Researcher: What surface does this antibody Fv cover on its target, a bacterial BON domain-containing protein?

The target sequence is IRIGSNISMSTKTHYSWLTSKVKTQLLTTDNISSNNIKVITENGEVFLMGLVTDAEANTAVDVARNVSGVERVIKVFEYL

The starting design is VH: QVQLQESGPGLVAPSQSLSITCTVSGFSLTRYEVNWVRQPPGKGLEWLGMIFVLGNAQYNSALKSRLSISKDNSKSQVFLKMNSLHTDDTARYYCARIGLKEGVYWGQGTTVTVSS VL: DIVLTQSPASLSASVGETVTITCRASGNVINILAWYQQKQGKSPQLLVYYADKLADGVPSRFSGSGSGTQYSLKINSLQPDDFGSYYCQHLIEVYTFGGGTKLEIK

A model of the two together, with the target as the first chain:
């Protein structure tokens, strides 16, 4: 059993709604494959992960930072 | 102070289109999403859709083919358009800013009657 | 869209009683569920968010509970001011309301 990492990455109910909002706005955005983007939120910070083009990453970051409640977006992408 | 106020046509004929304007103050449409909700007389609340900060929208699936939500950030206005009206579309129409911990802010609503 | 089924559709209760209203979801809403009170002729007011968090200014006799697909709103020691309609709402993708529960005070 790993110590510390699972506890520090807990998702609270409030942040789960923020995750849902970000995913929904990505889903409704043209020119990105939202299924290729994983979204994790913690304390108003949004982590975006996945295998995407540079253009898709830029669009996804712009979308995510414009969701209410998002304080900061952190890119954790791998680029095609 | 966060405020939302709806303005609509009051009476509209069947088969025509409905247009309602939500004017907001105390917050910016460049920072917050806005939702539309209606309530037929004596009945429950029905969520119609929302517009995201960047201008794309999400809709109630049952009504999506007839709805369009747009906005003008510079005028602090959100617009609801519904086509092909029926008498069943008679309702009080609200706009709302839905937060959870930050609260939920409603307009007073505007009544739209669909009748010949 | 995830459908919310409230029960009962209406109920009558006496001042001082405890009542429970339920909201069943057709899919897991992962506690992203709110409860609203609506008094006659007024806009709805948020009571509970995230299934069990009390909104600011809401009396502690109100409480929410549940998880997954089953949620409840409990009103302890019912007061005359609690008359009205109650709605649950989930906020997963589309923000669907339940059908409502009309609470009448005897």
């Amino acid at each position: 059993i790993r110590i510390g990492s699972n506890i520090s990455m807990s998702t609270k109910t409030h942040y789960s709604w923020l995750t849902s909002k970000v995913k929904t706005q990505l889903l409704t955005t043209d020119n990105i494959s939202s299924n290729n983007i994983k979204v994790i939120t913690e304390n108003g910070e949004v982590f975006l992960m996945g295998l995407v083009t540079d253009a898709e990453a830029n669009t996804a970051v712009d979308v995510a930072r414009n969701v209410s409640g998002v304080e900061r977006v952190i890119k954790v992408f791998e680029y095609l | 102070q966060v405020q939302l106020q709806e303005s609509g046509p009051g009476l509209v004929a069947p088969s025509q289109s409905l247009s309602i304007t939500c004017t907001v103050s105390g917050f910016s449409l460049t920072r917050y999403e806005v939702n539309w909700v209606r309530q037929p007389p004596g009945k429950g609340l029905e969520w119609l859709g929302m517009i995201f900060v960047l201008g794309n929208a999400q809709y109630n699936s049952a009504l999506k083919s007839r709805l369009s939500i747009s906005k003008d950030n510079s005028k602090s206005q959100v617009f609801l358009k519904m086509n092909s009206l029926h008498t069943d579309d008679t309702a009080r129409y609200y706009c709302a800013r839905i937060g959870l911990k930050e609260g939920v802010y409603w307009g007073q609503g505007t009544t739209v009657t669909v009748s010949s | 869209d995830i459908v919310l089924t409230q029960s009962p559709a209406s109920l009558s209760a006496s001042v001082g009683e405890t009542v429970t209203i339920t909201c069943r979801a057709s899919g897991n809403v992962i506690n992203i569920l709110a409860w609203y009170q609506q008094k006659q002729g007024k806009s709805p007011q948020l009571l509970v968010y995230y299934a069990d968090k009390l909104a600011d200014g809401v009396p502690s006799r109100f409480s929410g509970s549940g998880s997954g697909t089953q949620y409840s709103l409990k009103i302890n020691s019912l007061q005359p001011d609690d008359f009205g309609s109650y709605y649950c709402q989930h906020l997963i993708e589309v923000y669907t309301f339940g059908g409502g529960t009309k609470l009448e005070i005897k």

Modeller: It covers a largely helical face and an adjoining loop. The structures and binding effects here are plausible, but they are computed rather than measured. HC and LC mark the antibody's heavy and light chains, each numbered sequentially, and unprefixed residues belong to the target.

Researcher: What comes of HC Q58->H / LC Y50->W?

Modeller: HC Q58 rests against T24, and LC Y50 against W17. The variant ranks higher and becomes the parent sequence. The histidine reaches both T24 and T28, while the tryptophan lies along S10, T13 and H14. Broader coverage of the helix probably helps, though neither substitution can take sole credit.

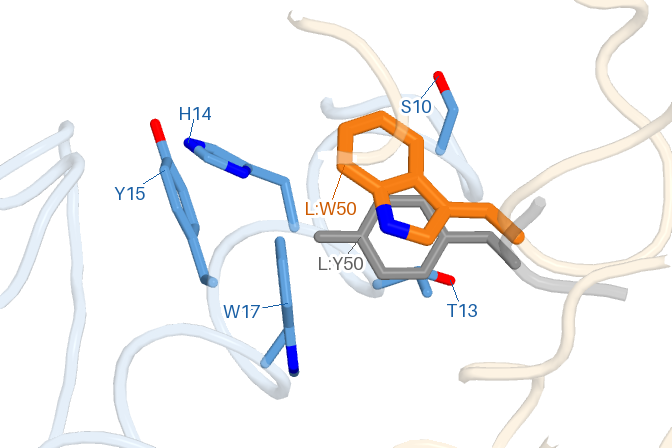
LC Y50->W is shown near S10, T13, H14 and W17, with the old side chain gray, the new one orange and target residues blue. Here and below, any dashes link polar atoms that lie close in one sampled model; the description keeps to bonds found in a majority of the models.

Researcher: And HC F52->I / HC L100->D?

Modeller: HC F52 lies against T24 and Q25, and HC L100 against W17. Predicted affinity decreases sharply, and no reliable pose emerges. Losing the ring and putting a charge beside tryptophan could both be costly.

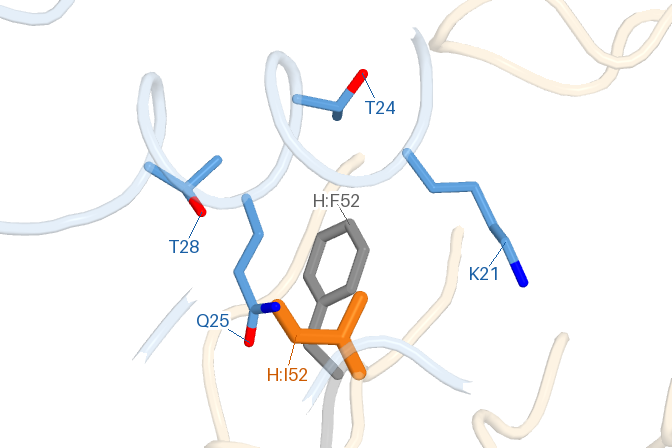
HC F52->I is overlaid on the parent pose near T24 and Q25.

Researcher: What about HC F52->N / HC L100->V?

Modeller: The same contacts with T24, Q25 and W17 are at stake. This is a far poorer predicted binder, with no dependable placement. Both replacements are smaller and may leave gaps.

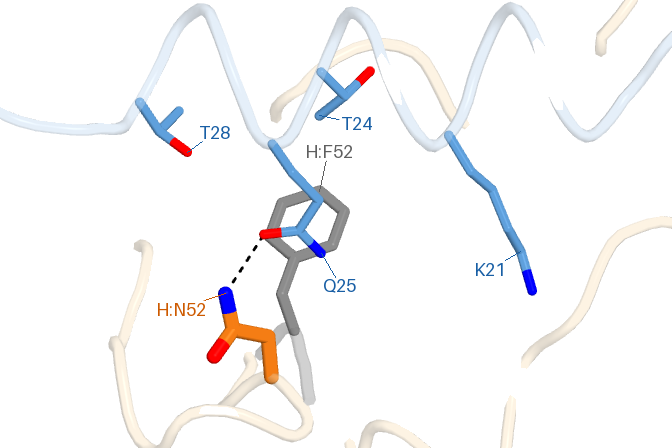
HC F52->N is shown with K21, T24, Q25 and T28.

Researcher: How does HC V53->P / LC I92->R fare?

Modeller: HC V53 meets N66, while LC I92 only grazes S20. The ranking is essentially unchanged, so the parent sequence stays. Proline still meets N66 and arginine remains peripheral, which may explain the tolerance.

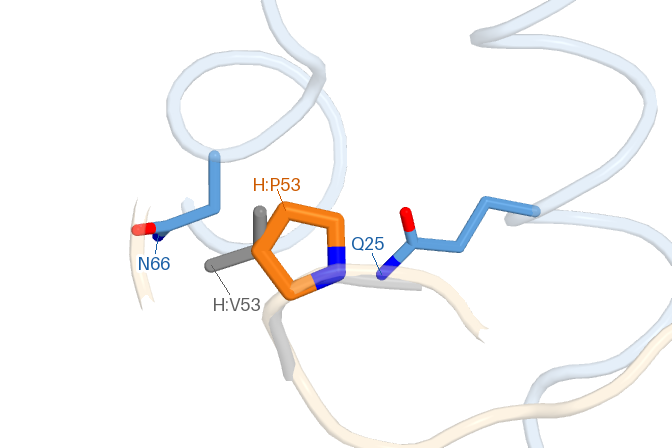
HC V53->P is shown with Q25 and N66.

Researcher: What happens with HC F52->L / LC L91->F?

Modeller: HC F52 covers T24 and Q25, and LC L91 meets W17 through packing and a backbone hydrogen bond. The variant ranks far lower, and its pose is uncertain. Leucine may be a poor stand-in for a flat ring, or the new phenylalanine may crowd W17.

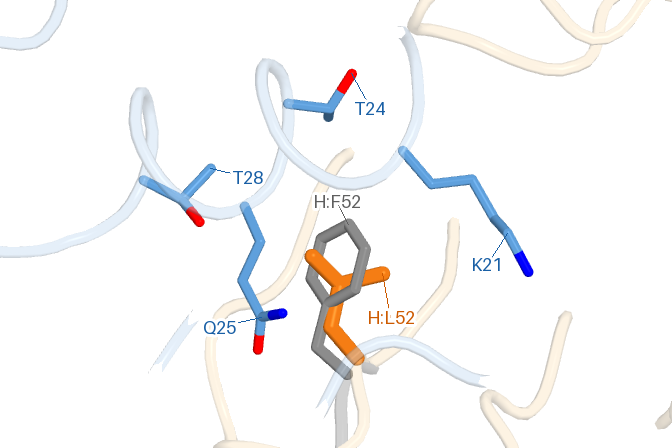
HC F52->L is overlaid on the parent pose near T24 and Q25.

Researcher: And HC E33->N / LC W50->Y?

Modeller: HC E33 forms a salt bridge with K21 and hydrogen bonds with S68, while LC W50 covers S10, T13 and H14. The variant is far inferior by the score and cannot be placed reliably. Since the starting design accommodates that tyrosine, I suspect the lost negative charge.

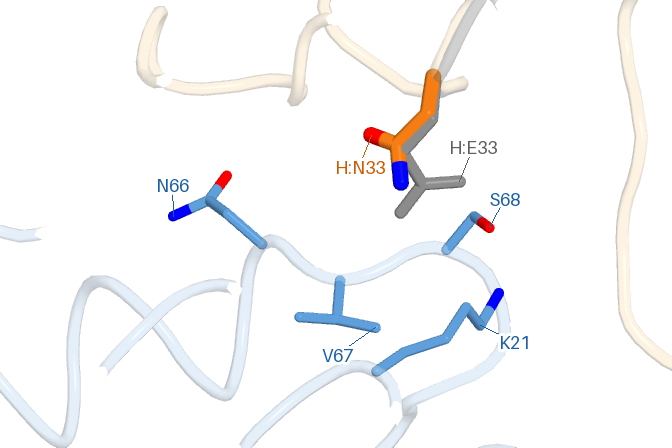
HC E33->N is overlaid on the parent pose near K21 and S68.

Researcher: What does HC L54->Y / LC I92->V do?

Modeller: HC L54 sits against D62, V63 and N66, and LC I92 skims S20. Predicted affinity decreases. The replacements keep those neighbours, HC N56 gains hydrogen bonds, and HC E33 loses its packing against S68. These contacts offer no clear explanation.

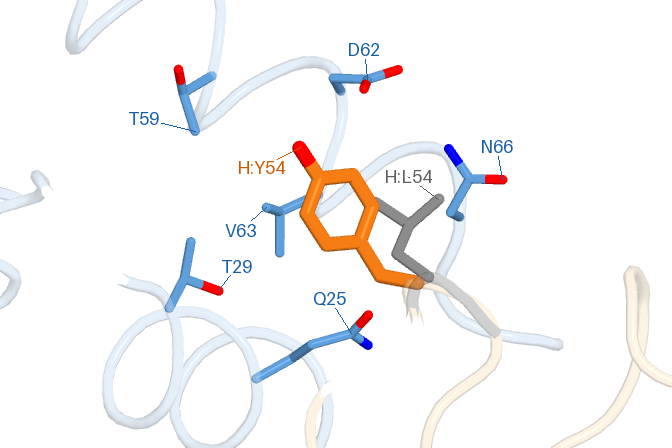
HC L54->Y is shown with D62, V63 and N66.

Researcher: How about LC W50->I / LC L91->G?

Modeller: LC W50 spans S10, T13 and H14, and LC L91 flanks W17. This is a much poorer predicted binder. Isoleucine misses S10, glycine trades W17 for a backbone hydrogen bond to S20, and LC Y95 loses its hydrogen bond to W17. The smaller residues probably leave this helix less well enclosed.

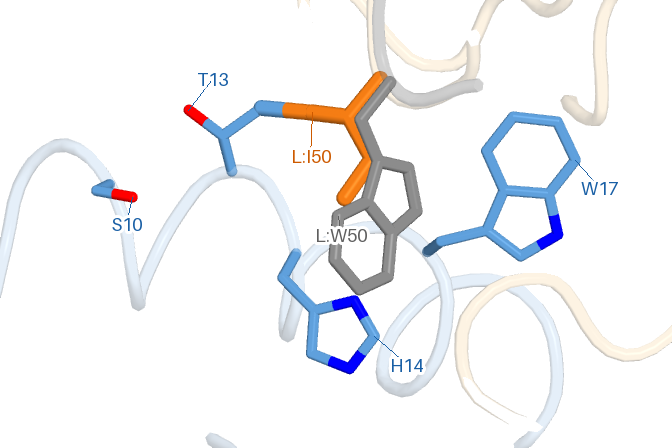
LC W50->I is shown with S10, T13, H14 and W17.

Researcher: What is the effect of HC N56->R?

Modeller: In the parent sequence, HC N56 touches T28 and hydrogen bonds to T29. The variant ranks lower. Arginine instead forms a salt bridge with D30, which apparently does not repay the lost threonine contacts.

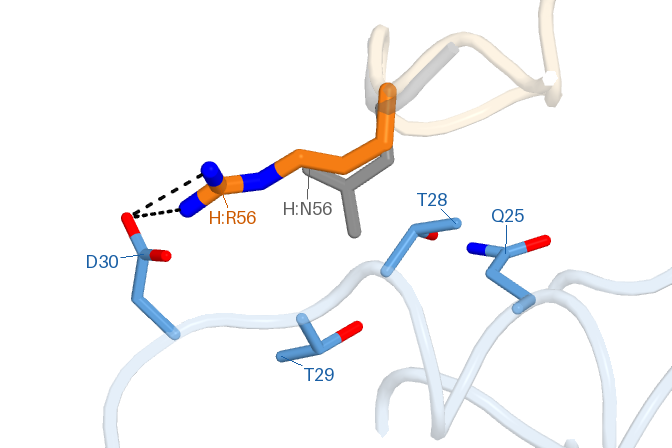
HC N56->R is shown with T28, T29 and D30.

Researcher: And HC N56->A?

Modeller: This removes the amide beside T28 and T29, and predicted affinity decreases. Alanine still touches T28, but its methyl group cannot hydrogen bond to T29, which is the likely cost.

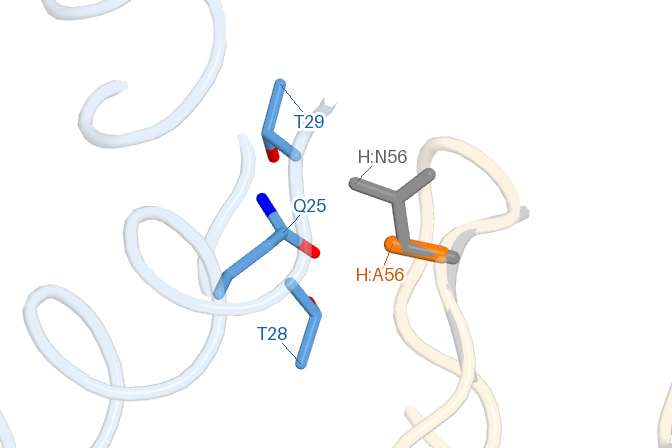
HC N56->A is shown with Q25, T28 and T29.

Researcher: What does HC F52->I do alone?

Modeller: It replaces the ring lying on T24 and Q25. The variant ranks far lower and has no trustworthy pose. This substitution is therefore enough for a large loss, suggesting that the site needs a flat shape as well as hydrophobicity.

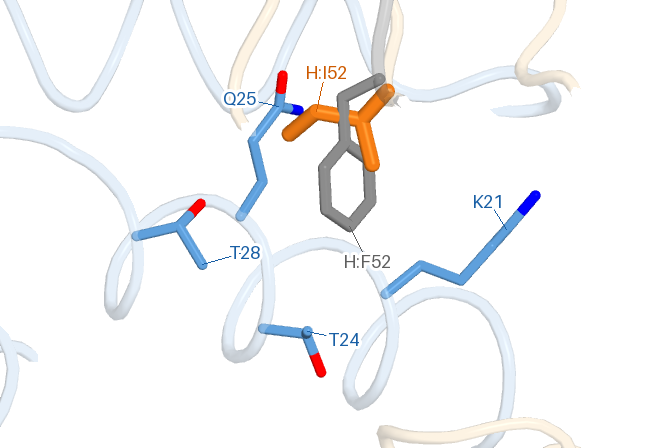
HC F52->I is overlaid on the parent pose near K21, T24, Q25 and T28.

Researcher: How does HC R31->G / HC F52->Y compare?

Modeller: HC R31 just brushes S68, and HC F52 rests on T24 and Q25. The variant is inferior by the score. Glycine stays marginal, tyrosine shifts to Q25 and T28, and the salt bridge between HC E33 and K21 disappears. A ring seems to preserve docking, while the hydroxyl may disturb the fit, though the glycine could also contribute.

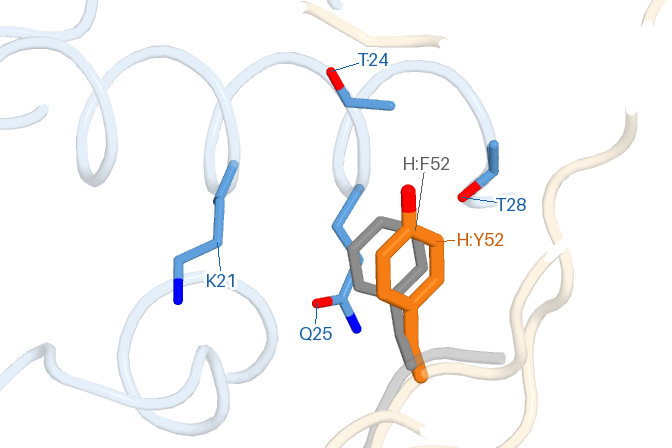
HC F52->Y is shown with K21, T24, Q25 and T28.

Researcher: What about HC G99->P / LC E93->D?

Modeller: HC G99 lightly contacts W17, and LC E93 skirts S20, T24 and L27. This is a poorer predicted binder. Aspartate gains a hydrogen bond to T24, but LC Y95 loses its own to W17. Proline might strain the loop beside that tryptophan, although its effect is not isolated.

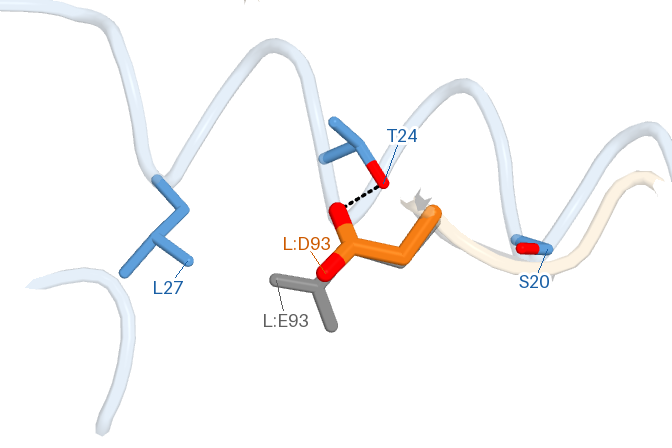
LC E93->D is shown with S20, T24 and L27.

Researcher: And HC N56->G / LC W50->Y?

Modeller: HC N56 engages T28 and T29, while LC W50 lies along S10, T13 and H14. The variant ranks lower. Glycine scarcely reaches T28 and tyrosine settles against W17, so reduced coverage at both ends of the helix is a plausible cause.

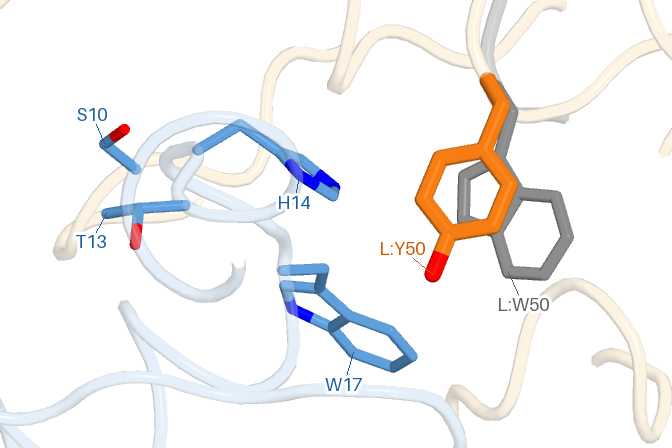
LC W50->Y is shown with S10, T13, H14 and W17.

Researcher: What does HC N56->G do by itself?

Modeller: It removes the side chain that meets T28 and T29, and predicted affinity decreases. Only a glancing contact with T28 remains. Arginine, alanine and glycine all forfeit the T29 hydrogen bond, which supports a role for it.

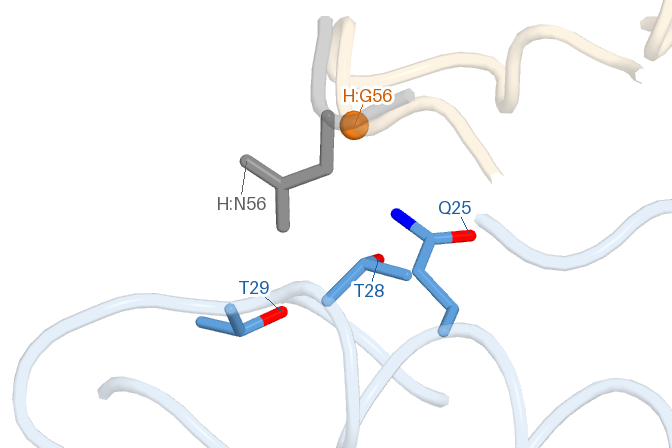
HC N56->G is shown with Q25, T28 and T29.

Researcher: How does HC L100->I fare?

Modeller: HC L100 leans on W17. The variant is a better predicted binder and becomes the parent sequence. Isoleucine keeps that contact and LC W50 now reaches W17 too, although LC L91 loses its backbone hydrogen bond there. Branching nearer the backbone may let these side chains nest more closely.

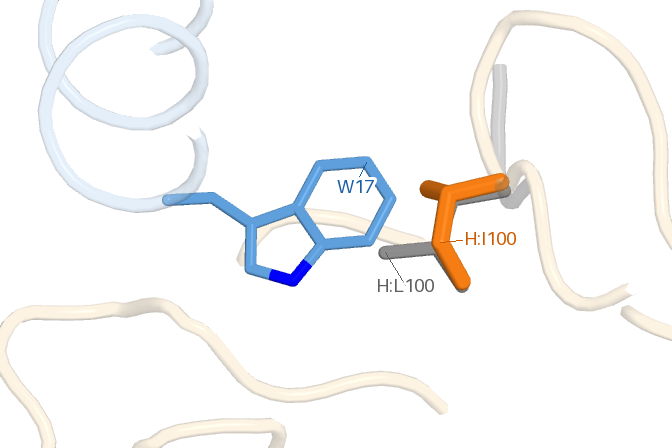
HC L100->I is shown with W17.

Researcher: What comes of HC G99->A / LC W50->Y?

Modeller: HC G99 grazes W17, and LC W50 now covers S10, T13, H14 and W17. The variant ranks far lower. Alanine remains a marginal contact, and tyrosine keeps only W17. Lost coverage probably matters, and the loop may also need glycine's flexibility.

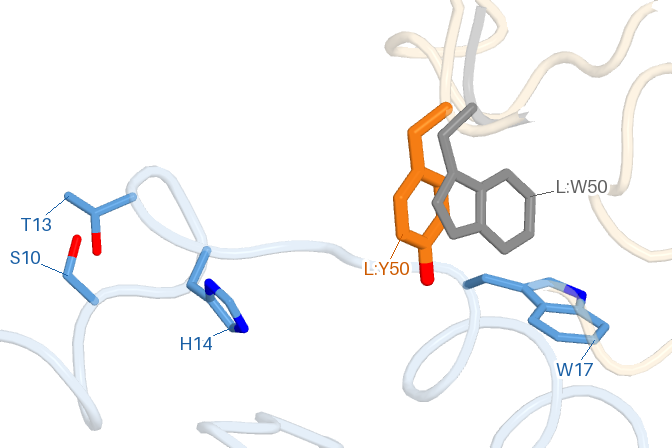
LC W50->Y is shown beside S10, T13, H14 and W17.

Researcher: Which design is best overall?

Modeller: The one carrying HC Q58->H / HC L100->I / LC Y50->W, which ranks far higher than the start and has a confidently predicted interface.

Its sequence is VH: QVQLQESGPGLVAPSQSLSITCTVSGFSLTRYEVNWVRQPPGKGLEWLGMIFVLGNAHYNSALKSRLSISKDNSKSQVFLKMNSLHTDDTARYYCARIGIKEGVYWGQGTTVTVSS VL: DIVLTQSPASLSASVGETVTITCRASGNVINILAWYQQKQGKSPQLLVYWADKLADGVPSRFSGSGSGTQYSLKINSLQPDDFGSYYCQHLIEVYTFGGGTKLEIK

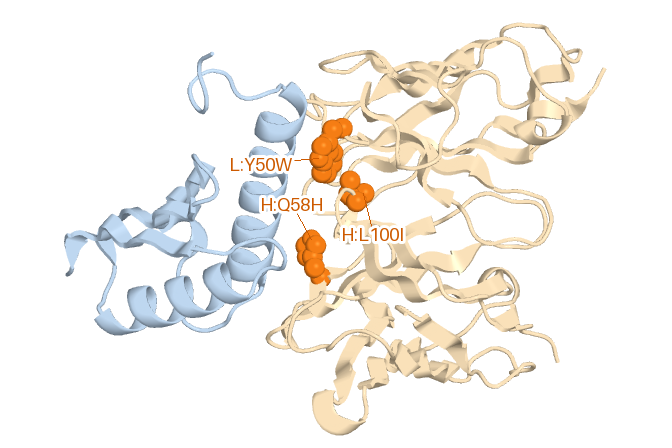
The final complex is shown with the target pale blue, the binder pale orange and the side chains that differ from the start as orange spheres.

Researcher: What does this target want from a binder?

Modeller: The predictions favor a hydrophobic enclosure for W17, built from HC I100, LC I32, LC W50, LC L91 and LC Y95, with that tyrosine adding a hydrogen bond. The broad ring of LC W50 also covers S10, T13 and H14. Farther along, they favor the plain aromatic ring of HC F52 on T24 and Q25, and the short amide of HC N56 at T28 and T29. Acidic HC E33 pairs with K21 and S68, HC H58 meets T24 and T28, and aliphatic HC L54 covers D62, V63 and N66. Single substitutions support the preferences at HC 52, HC 56 and HC 100, while the rest are inferred from paired changes or contacts.

The predictions argue against removing the HC F52 ring or giving up the HC N56 amide, even for a salt bridge. Less directly, they discourage neutralizing HC E33, shrinking LC W50, resizing LC L91 or replacing HC G99.